Fitting a minibinder to the FKBP-type domain of Shutdown

How does a helical protein grip a surface built mostly from loops? This site mixes nonpolar side chains with charges and exposed backbone, and any polar group that a binder covers needs a partner to replace the water it loses. The target is the FKBP-type domain of Shutdown, an inactive peptidyl-prolyl cis-trans isomerase from Drosophila melanogaster.

Target sequence: KARVSVRYSGYWEGETAPFDSSLLRGSKFVFETGQGTVVEGLEVAVRSMRPYEQAEFIISYKLLFGELGCPPRIKPKADALFKVEVIDYS

Starting binder, 91 residues: QSRARLRQLKYILNTAASWMAAGDYDDIDEIADALFARLDSIDDDDPERRAIARRIRRLLERALRAYRAGRRRRVRRLARRIKALARRLIQ

The two are predicted to dock like this:
């Protein structure tokens, strides 16, 4: 278990404005790994990263919002691009 | 079943609550219908989890009414409560 601080933005294919961003939740987003508190795809991505690393991930819908999504904003089987920065963890 | 679907639902609820708090939801009625369907479809043997889902549904209904009434501070308060309860869906 680790406490992780990240900045992230999620984008649907072909869109330049994010559908979700840590900016909407304040300046950064903090969570504890292994607790199921964030969507599986983001947790997997963060676990592959080092502190201060920045990376981009194409994340499968199976690890995001699933087959059903949440229309109209989240269509079924929607993959997404996530841009992620790990700020710190302890 | 169900752990992955619950994590997906929690993330959807957190995201929707953020949209509500930002006032960014012209399509809120359609979003709410989808959320209600997901909450109502929780097929879980845990009666405590089902009770939490019903509470979230009621808070979402209140948030929609507050939104339609133009009560922005109330929408933000209800969104925070929804986020807090959503954490408990996963335990």
């Amino acid at each position: 278990k680790a406490r992780v601080s990240v900045r992230y933005s999620g984008y649907w294919e072909g869109e330049t404005a994010p559908f979700d961003s840590s900016l909407l939740r304040g300046s950064k987003f903090v969570f504890e790994t292994g607790q199921g508190t964030v969507v599986e795809g983001l947790e997997v991505a963060v676990r592959s990263m080092r502190p201060y690393e920045q990376a981009e991930f194409i994340i499968s819908y199976k690890l995001l919002f699933g087959e059903l999504g949440c229309p109209p904003r989240i269509k079924p089987k929607a993959d997404a691009l996530f841009k992620v920065e790990v700020i710190d963890y302890s | 079943q169900s752990r992955a679907r619950l994590r997906q639902l929690k993330y959807i609820l957190n995201t929707a609550a953020s949209w509500m708090a930002a006032g960014d939801y012209d399509d809120i009625d359609e979003i709410a219908d989808a959320l209600f369907a997901r909450l109502d479809s929780i097929d879980d043997d845990d009666p405590e989890r089902r009770a939490i889902a019903r509470r979230i549904r009621r808070l979402l209904e209140r948030a929609l009414r507050a939104y339609r009434a133009g009560r922005r501070r109330r929408v933000r308060r209800l969104a925070r409560r929804i986020k807090a309860l959503a954490r408990r869906l996963i335990q």

All structures and binding effects here come from computation, not experiment. Each round mutates the parent sequence, meaning the best binder so far.

Round 1. What does Ile12Ala do in the binder's first helix?

Prediction: Computed binding is about unchanged. Isoleucine contacts target Phe65, Cys70 and Ile74, and alanine loses only Ile74, which suggests that the extra bulk adds little. The parent sequence stays.

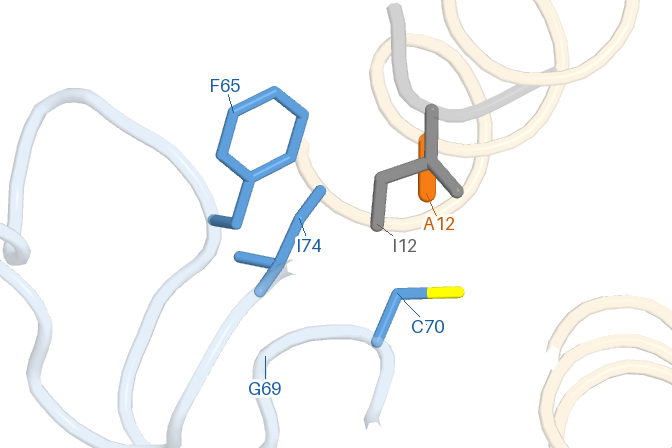
Ile12Ala, with the old side chain gray, the new one orange, and target Phe65, Gly69, Cys70 and Ile74 blue. Only one of the repeated predictions is pictured each time, with dashes for its possible hydrogen bonds; the text follows the consensus of the predictions, so the two can differ.

Round 2. What follows from Ala34Phe in the second helix?

Prediction: The modelled interaction gets stronger. Alanine reaches only target Cys70, whereas phenylalanine lies along Leu68, Gly69, Cys70 and Pro71, probably covering that loop better. Elsewhere, binder Gln8 gains a hydrogen bond to the target's Lys62 backbone, binder Arg38 loses its bond to Gly69, and binder Thr15 leaves target Asp20. Ala34Phe is carried forward.

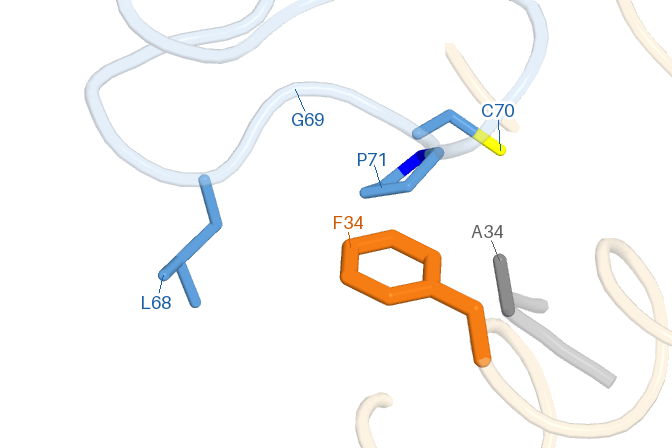
Ala34Phe beside target Leu68, Gly69, Cys70 and Pro71.

Round 3. How does Trp19Gln, in the first helix, fare?

Prediction: Computed binding drops sharply. Tryptophan rests against target Arg73 and Ile74, offering a broad ring that glutamine lacks. That loss is a plausible cause, though the variant cannot be placed reliably on the target. Trp19 stays.

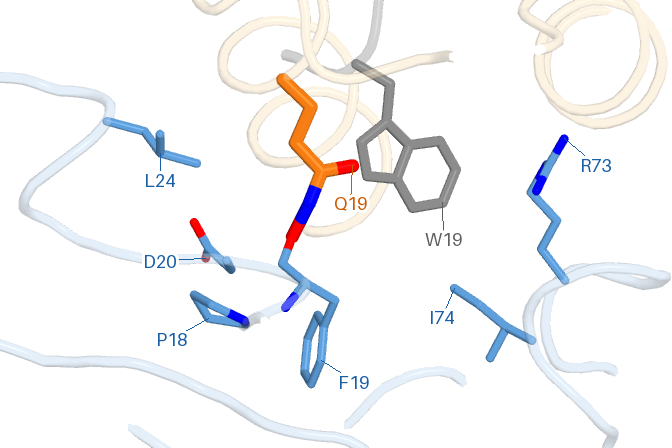
Trp19Gln near target Phe19, Asp20, Arg73 and Ile74.

Round 4. What is the effect of Ile12Phe?

Prediction: The mutation is predicted to destabilize the complex greatly and is dropped. Isoleucine sits against target Phe65 and Cys70, while the variant has no dependable placement. Since alanine is tolerated, the ring may simply be too large.

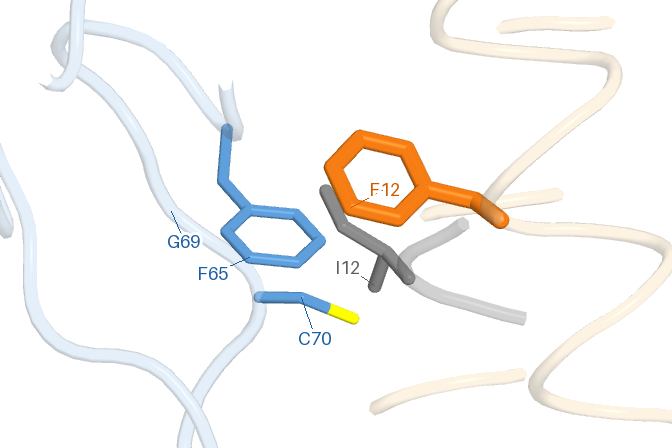
Ile12Phe with target Phe65, Gly69 and Cys70.

Round 5. What do Gln8Asn and Ile12Pro, with Ile90Val in the fourth helix, do together?

Prediction: Modelled binding is greatly reduced, and none is kept. In the parent sequence, Gln8 meets target Lys62 and Phe65, Ile12 meets target Phe65 and Cys70, and Ile90 meets target Gly36. The new contacts are uncertain. Proline disrupts helical hydrogen bonding and is the likeliest culprit, but its effect is not isolated.

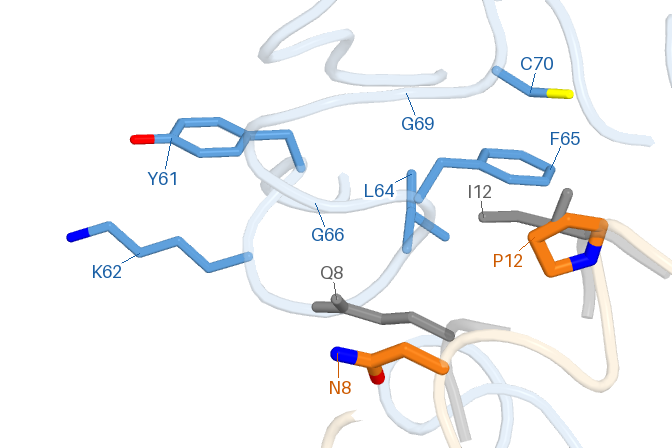
Gln8Asn and Ile12Pro laid onto the earlier pose, near target Lys62, Phe65 and Cys70.

Round 6. How does the second helix take Glu30Lys, Phe34Leu and Arg38Glu?

Prediction: The modelled interaction gets much weaker, with no trustworthy arrangement. Beforehand, binder Glu30 contacts target Pro72, Phe34 covers target Leu68 through Pro71, and Arg38 grazes that loop. Either charge reversal or the lost ring could be responsible. All are discarded.

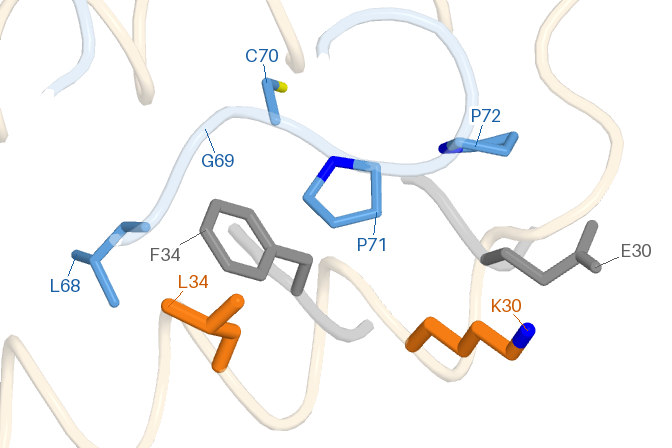
Phe34Leu and Glu30Lys along target Leu68 through Pro72.

Round 7. What happens with Asp24Val, in the loop after the first helix?

Prediction: Computed binding goes down. Aspartate forms a salt bridge with target Arg73, while valine finds no lasting partner. Binder Tyr25 gains contact with that arginine, binder Asp27 loses it, and binder Lys10 shifts from target Thr37 to Gly36. The missing charge pair probably explains the result, and Asp24 stays.

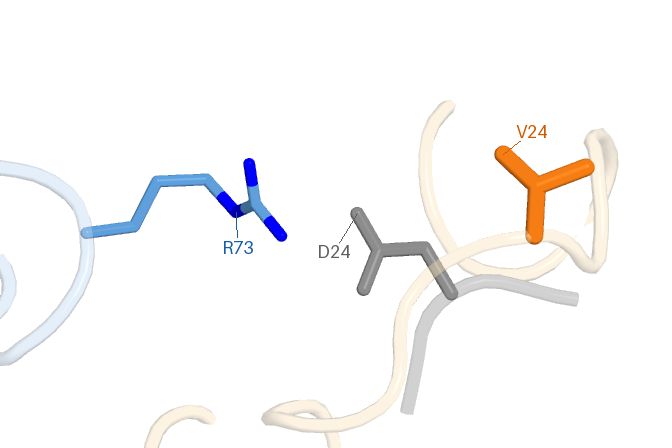
Asp24Val beside target Arg73.

Round 8. What does Lys10Val do in the first helix?

Prediction: It is predicted to improve binding and joins the parent sequence. Lysine touches target Thr37 and hydrogen bonds to its backbone, whereas valine has no persistent contact with the target. The contacts do not explain this gain.

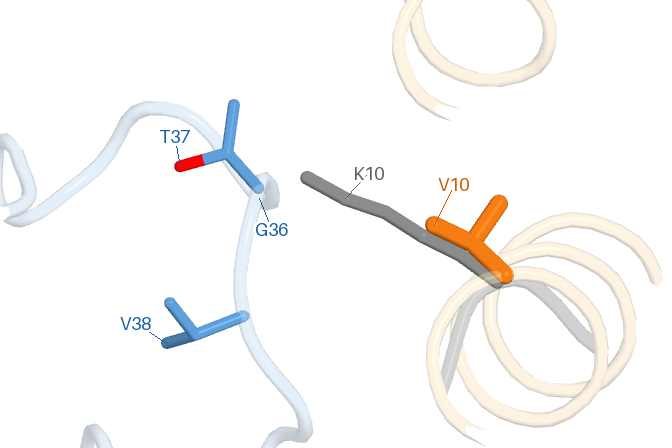
Lys10Val near target Gly36, Thr37 and Val38.

Round 9. How does Ile31Thr, in the second helix, affect the complex?

Prediction: Modelled binding is reduced. Isoleucine presses against target Cys70 and Arg73, but the smaller, polar threonine only brushes Cys70, Pro71 and Pro72. The binder's loop rearranges its bonds to Arg73, apparently without making up for the lost nonpolar packing. Ile31 stays.

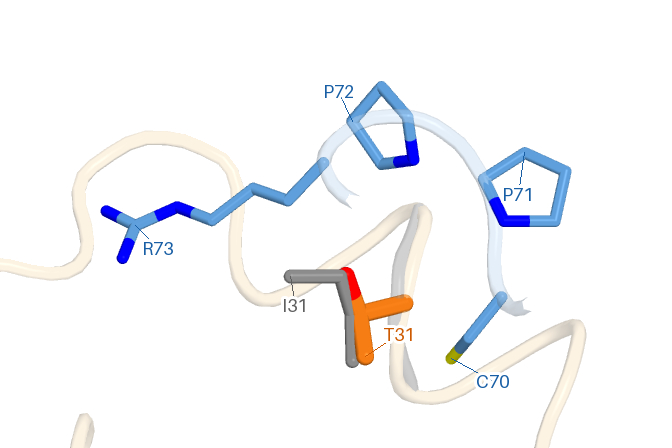
Ile31Thr with target Cys70, Pro71, Pro72 and Arg73.

Round 10. What comes of Asn14Tyr in the first helix?

Prediction: The mutation is predicted to impair binding and is set aside. A faint contact with target Arg25 gives way to a faint one with Thr37. Among mixed changes elsewhere, binder Trp19 loses its hydrogen bond to the target's Phe19 backbone, but no single cause is clear.

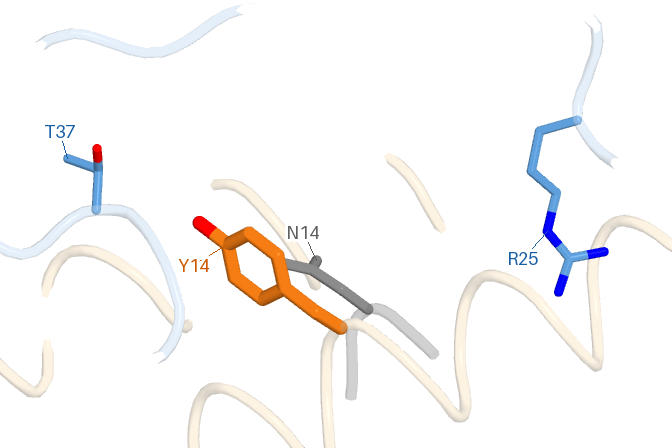
Asn14Tyr near target Arg25 and Thr37.

Round 11. What is the combined effect of Arg7Thr, Gln8Tyr and Asp27Gln?

Prediction: Computed binding falls steeply, so the parent sequence stands. There, Arg7 skims target Gly36 and Glu40, Gln8 bonds to the target's Lys62 backbone, and loop residue Asp27 lies against target Pro72 and Arg73. Tyrosine may crowd position 8, but the variant's placement is unreliable and the mutations cannot be separated.

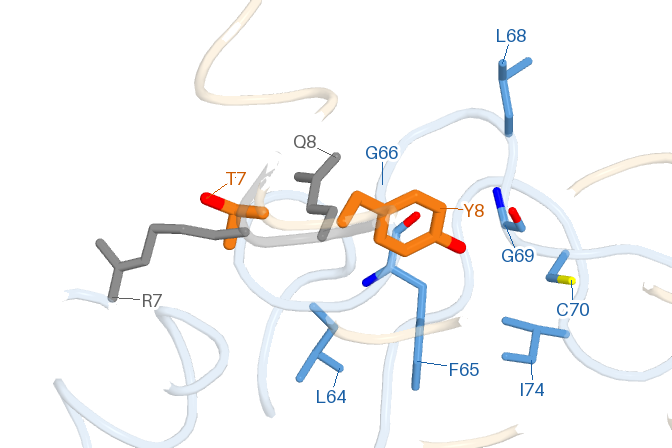
Gln8Tyr and Arg7Thr laid onto the earlier pose, near target Leu64, Phe65 and Gly66.

Round 12. What does Tyr11Asp do in the first helix?

Prediction: It is predicted to stabilize the complex and is kept. Both side chains contact target Val39 and Phe65, but tyrosine's hydrogen bond to target Asp20 is replaced by one to the Glu40 backbone. A carboxylate suits a backbone NH at the start of a helix, which may explain the gain. Binder Asn14 and Ser18 also gain hydrogen bonds to target Gly36 and Arg25 respectively, and binder Thr15 reaches target Phe65.

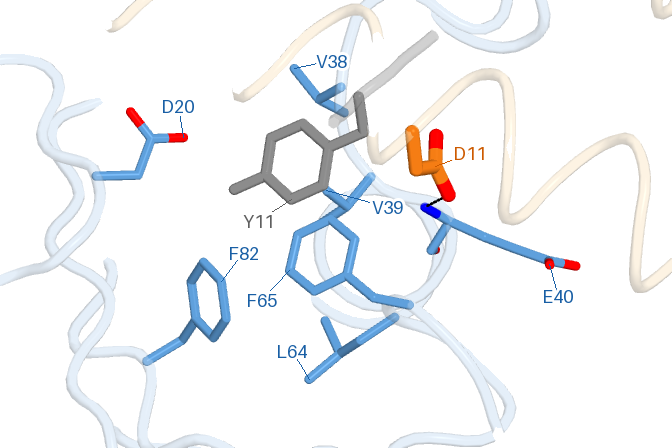
Tyr11Asp among target Asp20, Val39, Glu40 and Phe65.

Round 13. How do Arg7Trp, Gln8Val and Ile12Met fare together?

Prediction: They are predicted to impair binding severely, and none is retained. Binder Arg7 by now bonds to the target's Val38 backbone and pairs with Glu43, while binder Gln8 bonds to target Lys62. The replacements probably forfeit these links, and methionine may fit poorly against target Phe65 and Cys70. With no credible model of the complex, blame remains unassigned.

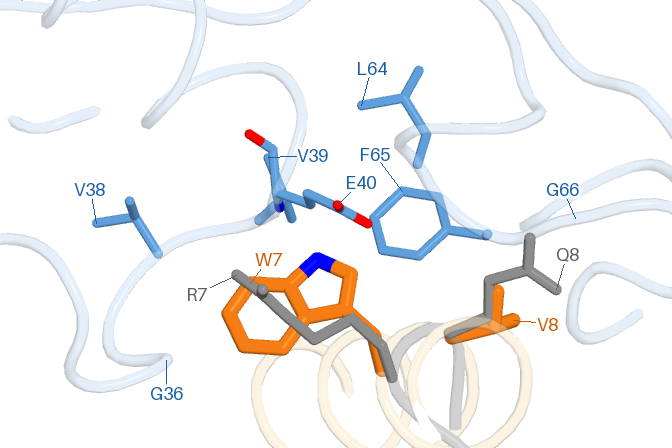
Arg7Trp and Gln8Val laid onto the earlier pose, near target Val38, Glu40 and Phe65.

Round 14. What does Arg7Asn do alone?

Prediction: The modelled interaction gets weaker. Arginine reaches from the first helix to target Val38, Glu40 and Glu43, while the short, neutral asparagine holds none of them. Binder Asp11 and Asn14 also lose their hydrogen bonds to target backbone, suggesting that arginine helps seat the helix. Arg7 stays.

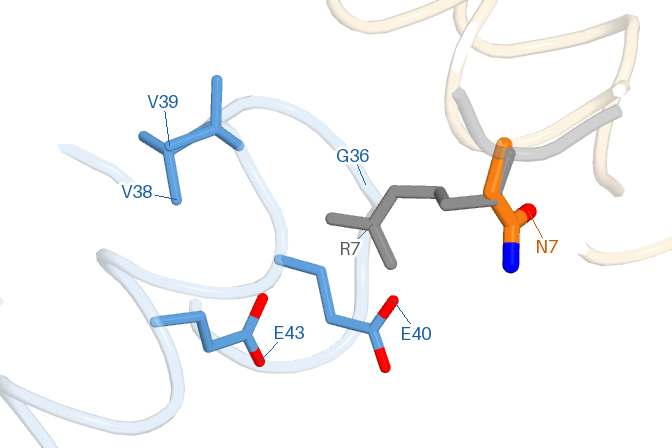
Arg7Asn with target Val38, Glu40 and Glu43.

Round 15. What follows from Glu30Phe in the second helix?

Prediction: Computed binding stays about level. Either side chain leans on target Pro72, so the ring seems to add little, although binder Arg87 gains contact with target Gln35. The parent sequence keeps Glu30.

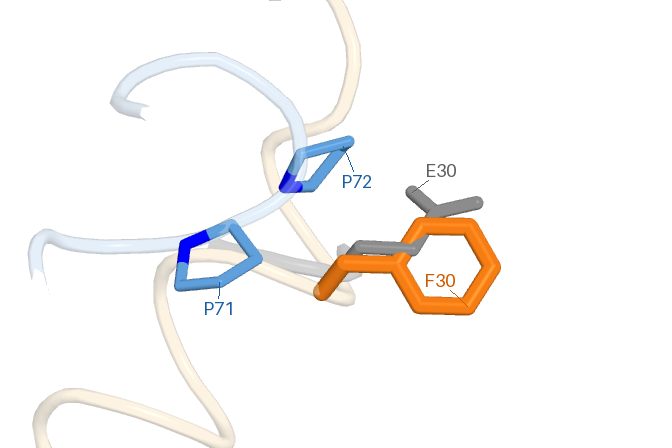
Glu30Phe beside target Pro71 and Pro72.

Round 16. How does the first helix take Gln8Asn, Ile12Ala and Ser18Asn?

Prediction: Computed binding goes up, and all three are carried forward. Binder Asn8 keeps glutamine's contacts with target Lys62, Phe65 and Gly66 and adds a hydrogen bond to the Leu64 backbone. Binder Ala12 retains target Cys70 but loses Phe65, and binder Asn18 only grazes target Arg25, to which serine hydrogen bonds. The added backbone bond is a plausible source of the gain, but no mutation can be credited alone.

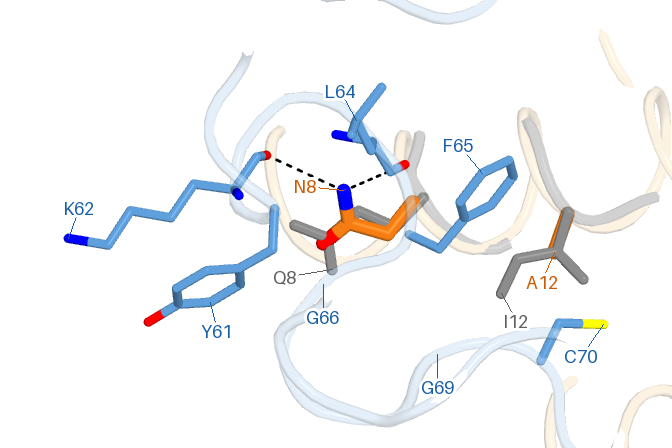
Gln8Asn and Ile12Ala near target Lys62, Leu64, Phe65 and Cys70.

Round 17. What does Asp26Glu do in the binder's loop?

Prediction: Modelled binding is essentially unchanged. Both residues hydrogen bond to target Arg73 through their own backbone, so side chain length probably matters little. Asp26 stays.

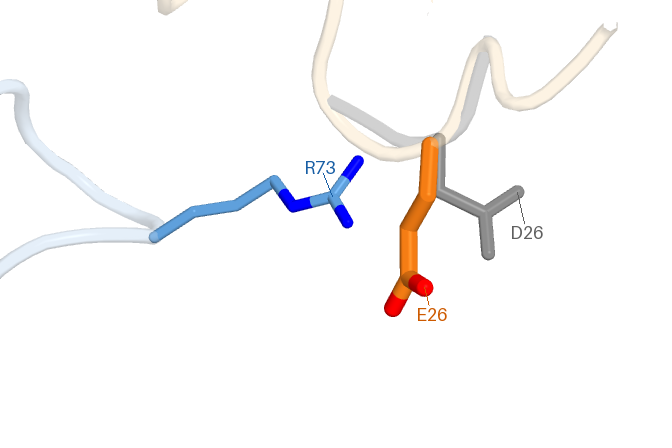
Asp26Glu beside target Arg73.

The best design is the one from round 16, carrying Gln8Asn, Lys10Val, Tyr11Asp, Ile12Ala, Ser18Asn and Ala34Phe. Its predicted binding is greatly improved over the start, and its interface is modelled with confidence.

Final sequence: QSRARLRNLVDALNTAANWMAAGDYDDIDEIADFLFARLDSIDDDDPERRAIARRIRRLLERALRAYRAGRRRRVRRLARRIKALARRLIQ

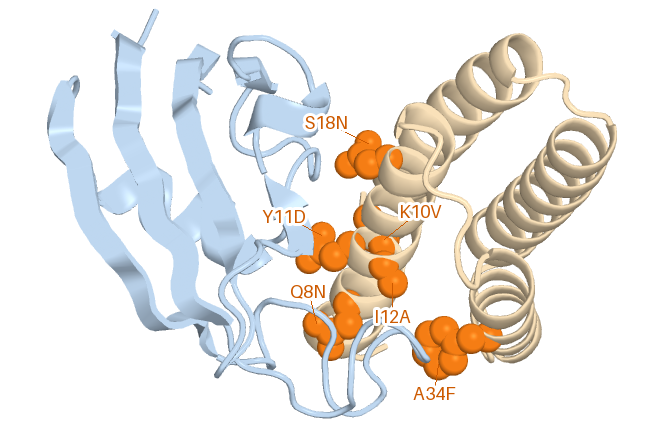
The final complex, with the target pale blue, the binder pale orange and the mutated side chains as orange spheres.

The predictions favor a first helix that meets the target's backbone with polar groups: arginine at binder position 7, which also pairs with target Glu43, aspartate at 11 and, less certainly, asparagine at 8. Around the target loop from Leu68 to Ile74, they favor aromatic rings at binder positions 19 and 34, a nonpolar side chain at 31 and a carboxylate at 24 facing target Arg73. Valine is preferred to lysine at 10 for unclear reasons, while 26 and 30 tolerate the replacements tried. Position 12 accepts alanine or isoleucine. The predictions argue against large rings at 12 or 14, smaller polar residues at 19 or 31, and removing the charge at 7 or 24.